The target is pentatricopeptide repeat-containing protein At5g10690-like isoform X2 from Lolium perenne, possibly a single domain of it.

Target sequence: MRRANALVAHFRQVLYEGQSVLLYNLLMKGYIKSNFPLGALTVKDEILRQGLKPDRLTYNTIIFACVKSEEIEKAFQFLKDMKEEAKRDGNPELLPDAVTYTTLLKLLKHVAGFRK

Starting binder: MSKEEIKKKIDELVDELEKIKKKQKKLAKKIIKAMDDDDDHISPEEIIRMRSNIEEYFRNKREAKRLVDELEKLIEELN

Here is the predicted structure of the unmutated complex.
Amino acid sequence: MRRANALVAHFRQVLYEGQSVLLYNLLMKGYIKSNFPLGALTVKDEILRQGLKPDRLTYNTIIFACVKSEEIEKAFQFLKDMKEEAKRDGNPELLPDAVTYTTLLKLLKHVAGFRK
Amino acid sequence: MSKEEIKKKIDELVDELEKIKKKQKKLAKKIIKAMDDDDDHISPEEIIRMRSNIEEYFRNKREAKRLVDELEKLIEELN
């Protein structure tokens, strides 16, 4: 019994609980590297369809894609989404961090400089 | 099913799960390797390959889930 339960737990650990969100985060970075950052904006929906939860890296990467695409309103919507999700799930690891705000500041500086 | 038949089916499921485990390692390595960290641009063809590999990864994950659930049931039947 204990050996058999350990076998089931082993395969669950290795096959279910791996770095699945990491693979999608890498795909988003791939879209950005290919100069097609708008493609990254679709990946969050794919993460959710797989039953996965976006992490802070997911949100920071998609906000960066919004900056590269000049999708200002979407960038701030994702900021709002990550804050609301962090509260709803009781997950402080999902709160915006220095990278989140630094990325948004780059957008604001770019827009201000472009206009002026 | 006799205890002997259950044990044989368990061995078969373990073998299939080990094969899926190997496939998942290969797929993850392919996806990570596509993201060579220095200076490389990522072509549209490579993005298509990354998406295809990720799709296969999640297909295999769903199949592995079914096999693990079956394995658990067979282990319970031995008791």

All structures and binding effects described here are computed predictions, not measurements.

Round 1. What does K21H + D37P + R62H + E72S do to the starting binder, the initial reference?

Prediction: Binding is reduced. On the binder's first helix, His21 loses lysine's hydrogen bond to target His10 and its contact with target Val14. On the second helix, Ser72 gives up glutamate's salt bridge to target Arg12. Binder His62 preserves a hydrogen bond to target Gln50, and Pro37 remains peripheral. The shorter side chains at 21 and 72 plausibly explain the decline, though neither is tested alone.

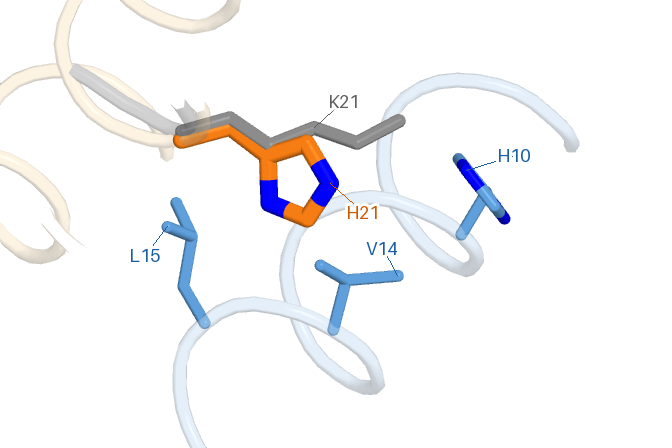
K21H near target His10, Val14 and Leu15, with the old side chain gray, the new one orange and target residues blue. In every panel, a dashed line is a polar contact in that particular model; the description keeps to bonds found in a majority of the models.

Round 2. How does I54V fare on the second helix?

Prediction: The calculation favors it, and it becomes the reference. Valine still rests against target Tyr24 and Leu27 but no longer reaches Leu23. Meanwhile, binder Ile42 gains contact with target Gly30 and a backbone hydrogen bond to Lys33. Removing one carbon may let the binder settle more closely while keeping this position hydrophobic.

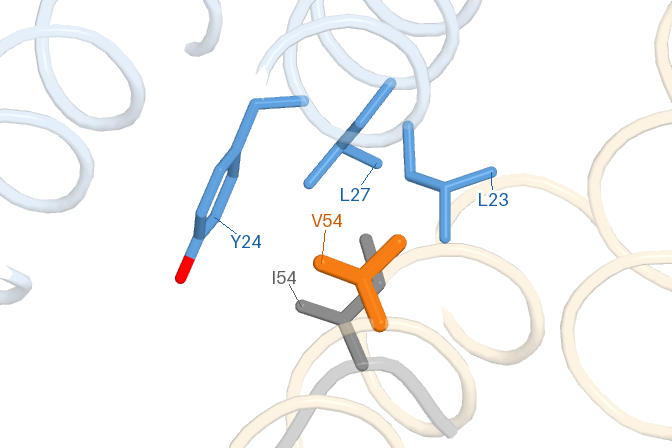
I54V with target Leu23, Tyr24 and Leu27.

Round 3. What about I42M, in the loop between the helices?

Prediction: The binder is less likely to bind, by the model. Isoleucine lies against target Gly30, Lys33 and Ser34, whereas methionine keeps only the Lys33 contact and loses the backbone hydrogen bond. A compact, branched side chain probably steadies this loop better than a long, flexible one.

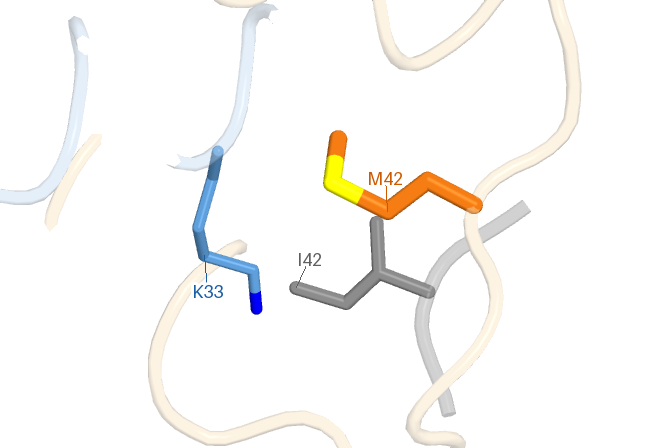
I42M near target Lys33, with the old binder laid onto the new pose.

Round 4. What follows from A28F + M35Y + K61Y?

Prediction: Binding is essentially unchanged, so the reference stays. Binder Phe28 reaches target Leu23, Tyr35 covers the same patch as methionine, and Tyr61 hydrogen-bonds to the backbone of target Leu15. The first helix also shifts its contacts: binder Val14 and Glu18 leave target Phe11 for the region around Arg3. The aromatic rings fit, but gains and losses may cancel.

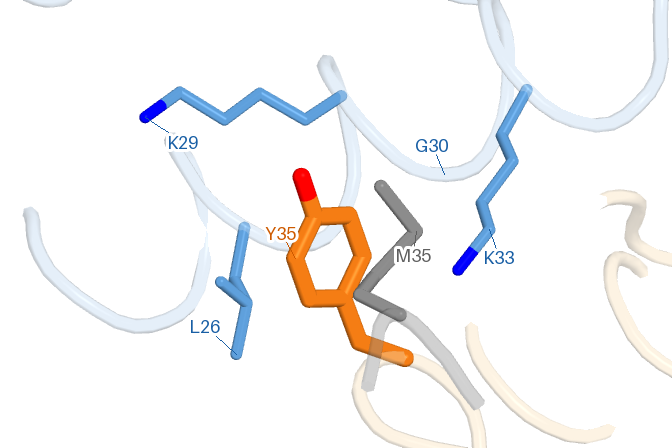
M35Y with target Leu26, Lys29, Gly30 and Lys33.

Round 5. How does L17F + I42R + K61E compare?

Prediction: It ranks far lower. Binder Phe17 extends from target Phe11 to Val14 and Leu15, but Glu61 loses lysine's contact with target Tyr16. In the loop, Arg42 only grazes target Lys33 and Ser34, and the backbone hydrogen bond disappears. The loosened loop is a plausible cause, although this combination cannot establish that.

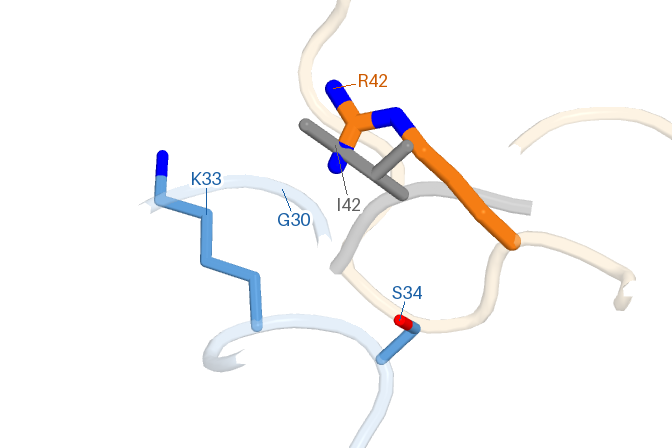
I42R, within the triple mutant, near target Gly30, Lys33 and Ser34.

Round 6. What does I42R do by itself?

Prediction: It is strongly disfavored by the calculation. The loop again loses its close contacts, and nearby binder Met35 lets go of target Lys29 and Lys33. Arginine is long and flexible, like methionine, and also brings positive charge toward those lysines, which may explain its greater cost. This mutation could by itself account for the previous round's decline.

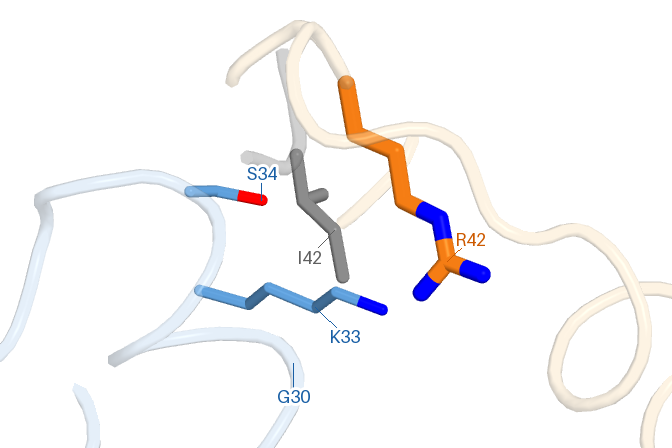
I42R alone, near target Gly30, Lys33 and Ser34.

Round 7. What is the effect of V14T on the first helix?

Prediction: The mutation is harmless but offers no clear gain, and it is not kept. Threonine maintains valine's contact with target Phe11 and also touches Leu7. The two side chains have nearly the same shape, which seems to matter more here than the added hydroxyl.

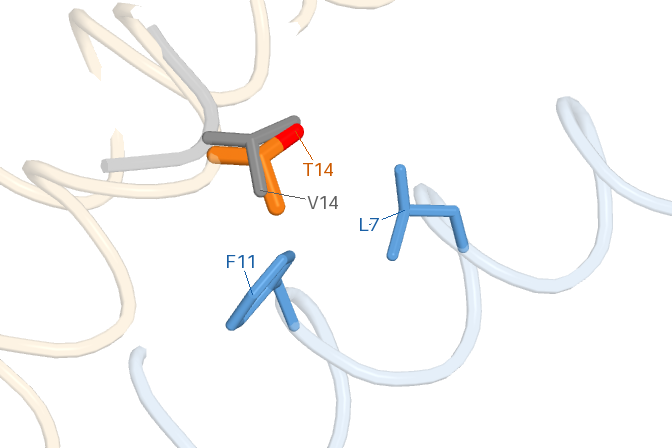
V14T with target Leu7 and Phe11.

Round 8. How does the loop respond to H41Y?

Prediction: The design ranks about level with the reference, which stays. Histidine only brushes target Lys33 and Ser34, and tyrosine is similarly distant from Lys33 and Asn35. Unlike its neighbor Ile42, binder position 41 appears too peripheral for this exchange of rings to matter.

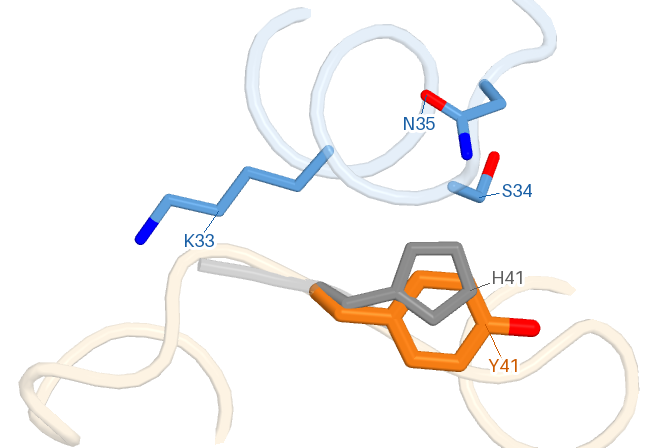
H41Y near target Lys33, Ser34 and Asn35.

Round 9. What happens with K61G + A64G + E72R?

Prediction: Binding is about the same, and the reference holds. The glycines give up contacts with target Tyr16 and Leu15. Binder Arg72 still touches target Val8 but puts a like charge beside Arg12, which loses its salt bridges to binder positions 69 and 72. The contacts do not explain why this costs so little, but they suggest those salt bridges are dispensable here.

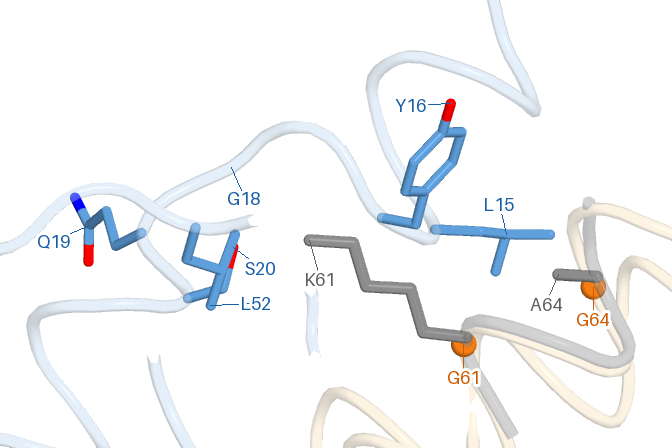
K61G and A64G near target Leu15, Tyr16, Gly18, Gln19, Ser20 and Leu52.

Round 10. Where does M35D + I47F + F58Q + V68T rank?

Prediction: Far below the reference. Binder Asp35 forms salt bridges with target Lys29 and Lys33 but loses methionine's contact with Gly30. Binder Phe47 and Thr68 touch more of the target, while Gln58 retains only Tyr24 from phenylalanine's patch. Burying aspartate beside target Leu26 or crowding position 47 could be costly, but neither is isolated. New salt bridges do not guarantee a better prediction.

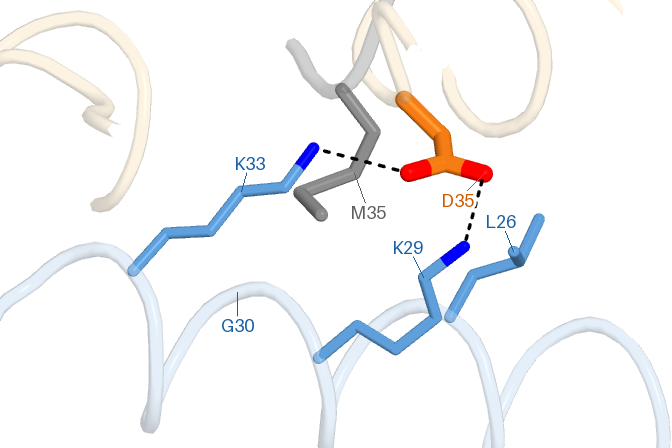
M35D with target Leu26, Lys29, Gly30 and Lys33.

Round 11. What does the model make of M50G + V54I + K61R?

Prediction: The combination is harmful. Glycine removes the binder methionine that covered target Leu26 and Leu27, and it may weaken the second helix. Ile54 reverses the helpful mutation of round 2. Binder Arg61 forms hydrogen bonds to target Ser20 and the Leu15 backbone, apparently too little to compensate.

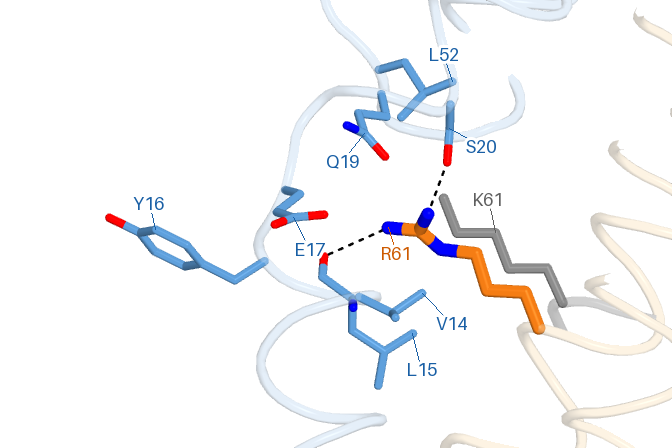
K61R near target Val14, Leu15, Tyr16, Glu17, Gln19, Ser20 and Leu52.

Round 12. How does I47L + E55H + F58Q + K65L fare?

Prediction: Binding is improved, and this design becomes the reference. Binder Leu47 keeps the contacts with target Gly30, Tyr31 and Ser34, while His55 makes no lasting contact. Gln58 trades broad aromatic packing for a hydrogen bond to target Ser20, staying against Tyr24. Leu65 meets target Phe11, a natural hydrophobic partner, where lysine had touched Tyr16.

On the first helix, binder Val14 moves to target Arg3 and Ala4, and Asp15 pairs with Arg3. Similar shifts accompany rounds 4, 10 and 11, so this one cannot explain the gain alone. F58Q also appears in round 10, showing how much a mutation's companions matter.

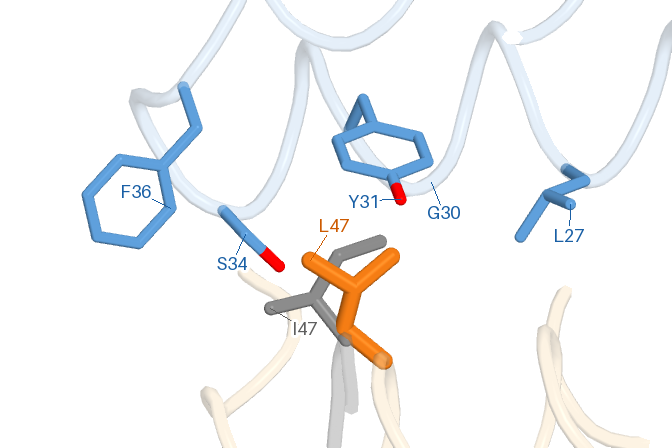
I47L with target Leu27, Gly30, Tyr31, Ser34 and Phe36.

Round 13. What comes of A28E + D37Y + R62Q?

Prediction: The ranking hardly moves, and the mutations are dropped. Binder Glu28 exchanges alanine's contact with target Leu23 for a hydrogen bond to Gln19, while Tyr37 stays at the fringe. Gln62 loses arginine's hydrogen bond to target Gln50, but binder Gln58 picks one up. These polar contacts seem interchangeable.

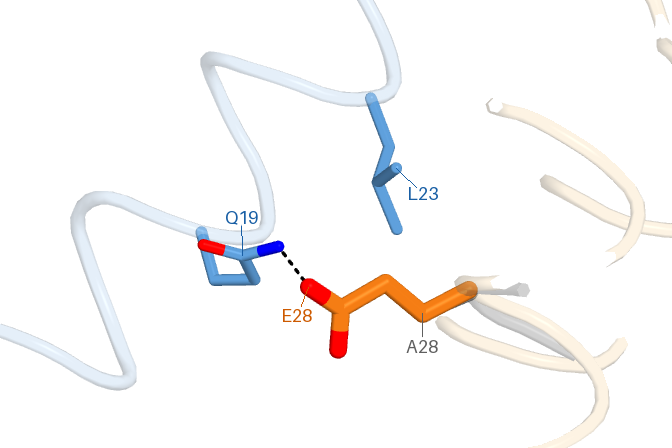
A28E with target Gln19 and Leu23.

Round 14. How does K21H + R51L + L71Y compare with the reference?

Prediction: It is much less likely to bind, by the model. Binder His21 hydrogen-bonds to target His10, Tyr71 does so to target Asn5, and Leu51 stays against target Leu27. However, binder Val14 loses target Arg3 and Leu7, and Asp15 loses its salt bridge. The new rings may displace the first helix. K21H has now appeared in two disfavored combinations, though never alone.

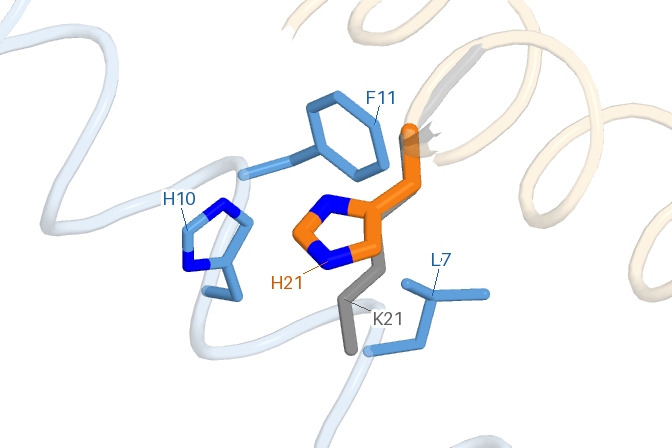
K21H with target Leu7, His10 and Phe11.

Round 15. What does Q58S + A64R + E72L do?

Prediction: Binding is sharply reduced. Binder Ser58 hydrogen-bonds to target Tyr24 but loses Ser20. Arg64 touches target Leu15 where alanine sat against Phe11, and Leu72 keeps target Val8 without the Arg12 salt bridge. Binder Val14 also loses its contacts. Since round 9 tolerates losing that bridge, crowding by arginine or the shortened side chain at 58 is a likelier cause.

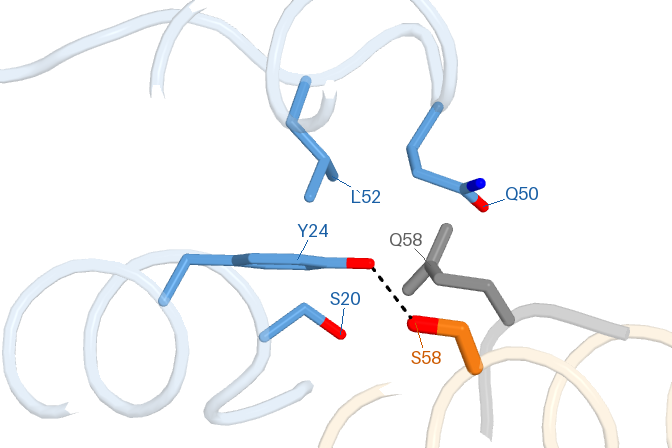
Q58S near target Ser20, Tyr24, Gln50 and Leu52.

Round 16. What is the outcome of I32K + K61I + D69A?

Prediction: The design ranks higher and becomes the reference. Binder Ile61 leaves lysine's partners, target Tyr16 and Ser20, to join the hydrophobic cluster around Phe11. Lys32 lies against target Leu23 where isoleucine met Leu26, and Ala69 gives up a salt bridge to target Arg12. Better burial of Phe11 is a reasonable explanation, but the mutations share the credit.

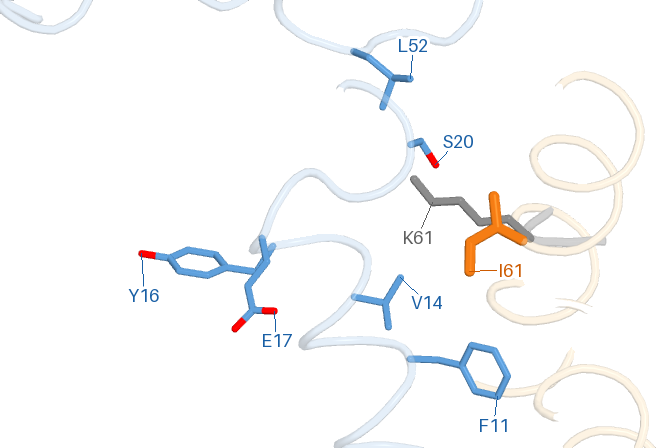
K61I near target Phe11, Val14, Tyr16, Glu17, Ser20 and Leu52.

Round 17. How about D40N + L65V + V68Y?

Prediction: The calculation disfavors it. Binder Asn40 is as peripheral as the aspartate it replaces. Tyr68 spreads from target Val8 and Phe11 to Arg12 and Leu15, but the shorter Val65 loses Phe11, as does binder Ile61. One large ring seems a poor substitute for several well-fitted aliphatic side chains.

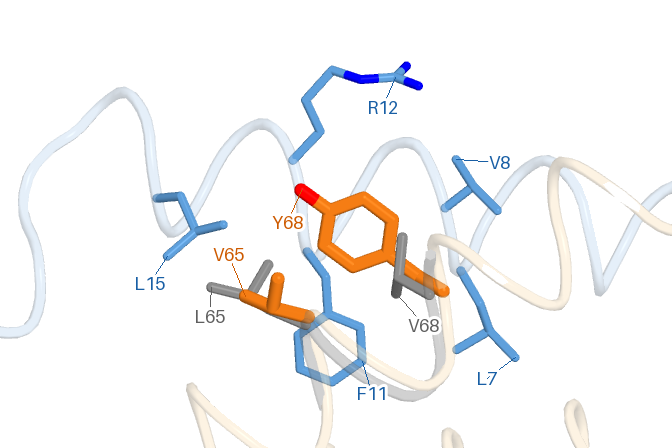
V68Y and L65V with target Leu7, Val8, Phe11, Arg12 and Leu15.

Round 18. What results from L17M + I61Q + E72I + I75V?

Prediction: Binding is roughly unchanged, leaving the reference in place. Binder Met17 preserves contact with target Leu7 and Phe11, Ile72 with Val8, and Val75 with Met1. The Arg12 salt bridge goes, and binder Gln61 and Leu65 no longer sit firmly against Phe11. The contacts do not explain this tolerance, which cautions against crediting Ile61 alone for round 16.

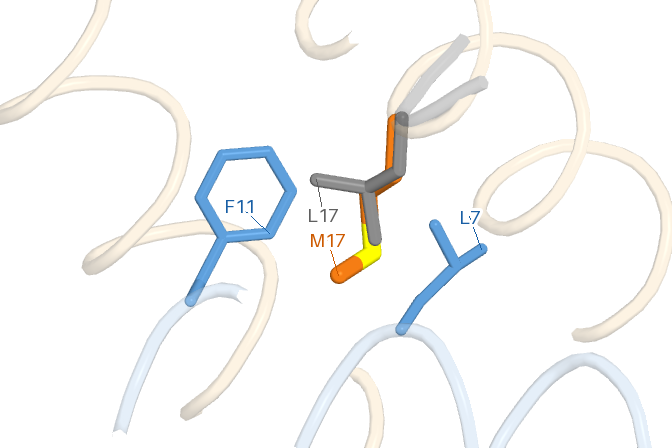
L17M with target Leu7 and Phe11.

Round 19. Where does K32I + H41Y + I42M + Q58F land?

Prediction: It ranks lower and is not kept. Binder Ile32 returns to target Leu26, Tyr41 stays marginal, and Met42 retains the backbone hydrogen bond this time. Phe58 covers more of the target but loses glutamine's hydrogen bonds to Ser20 and Gln50, while binder Ile61 and Leu65 lose Phe11 and Leu15, respectively. Those losses may matter, as may I42M, which is harmful alone in round 3.

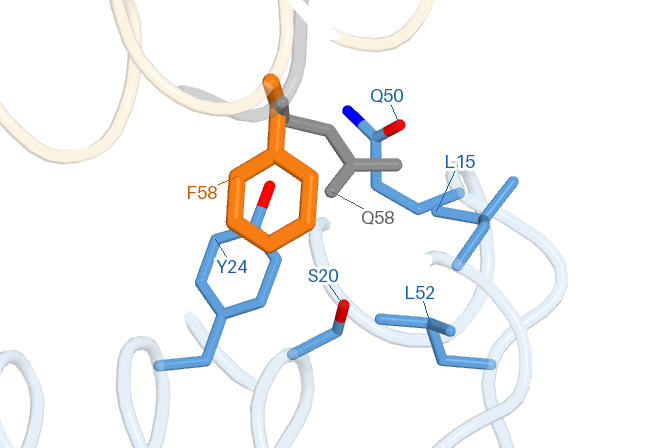
Q58F with target Leu15, Ser20, Tyr24, Gln50 and Leu52.

The best design overall comes from round 16 and carries I32K + I47L + I54V + E55H + F58Q + K61I + K65L + D69A. It ranks far above the starting binder, with a confidently predicted interface.

Final binder: MSKEEIKKKIDELVDELEKIKKKQKKLAKKIKKAMDDDDDHISPEELIRMRSNVHEYQRNIREALRLVAELEKLIEELN

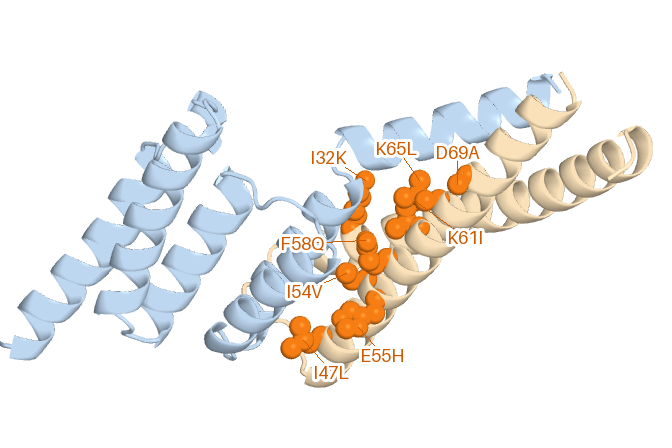
The final complex, with the target pale blue, the binder pale orange and side chains that differ from the start as orange spheres.

The predictions favor a binder that covers two hydrophobic patches with closely fitting side chains. Around target Leu7, Val8 and Phe11, these are binder Val14, Leu17, Ile20, Ile61, Ala64, Leu65, Val68 and Leu71. Along target Leu23 to Ser34, they are binder Ile31, Met35, Leu47, Met50, Val54 and Tyr57, with Ile42 holding the loop against target Lys33. Single mutations give the clearest guidance: valine is preferred to isoleucine at 54, and isoleucine to methionine or arginine at 42.

Polar groups suit the edges, where binder Gln58 meets target Ser20 and Gln50, and binder Asp15 and Glu18 pair with target Arg3. Salt bridges to target Arg12 appear optional, and binder positions 14, 41 and 61 tolerate some variation.

Above all, the predictions argue against arginine at binder position 42. On the weaker evidence of combined mutations, they also disfavor histidine at 21, aspartate at 35, glycine at 50 and bulky side chains at 64, 68 or 71, even when these make new contacts.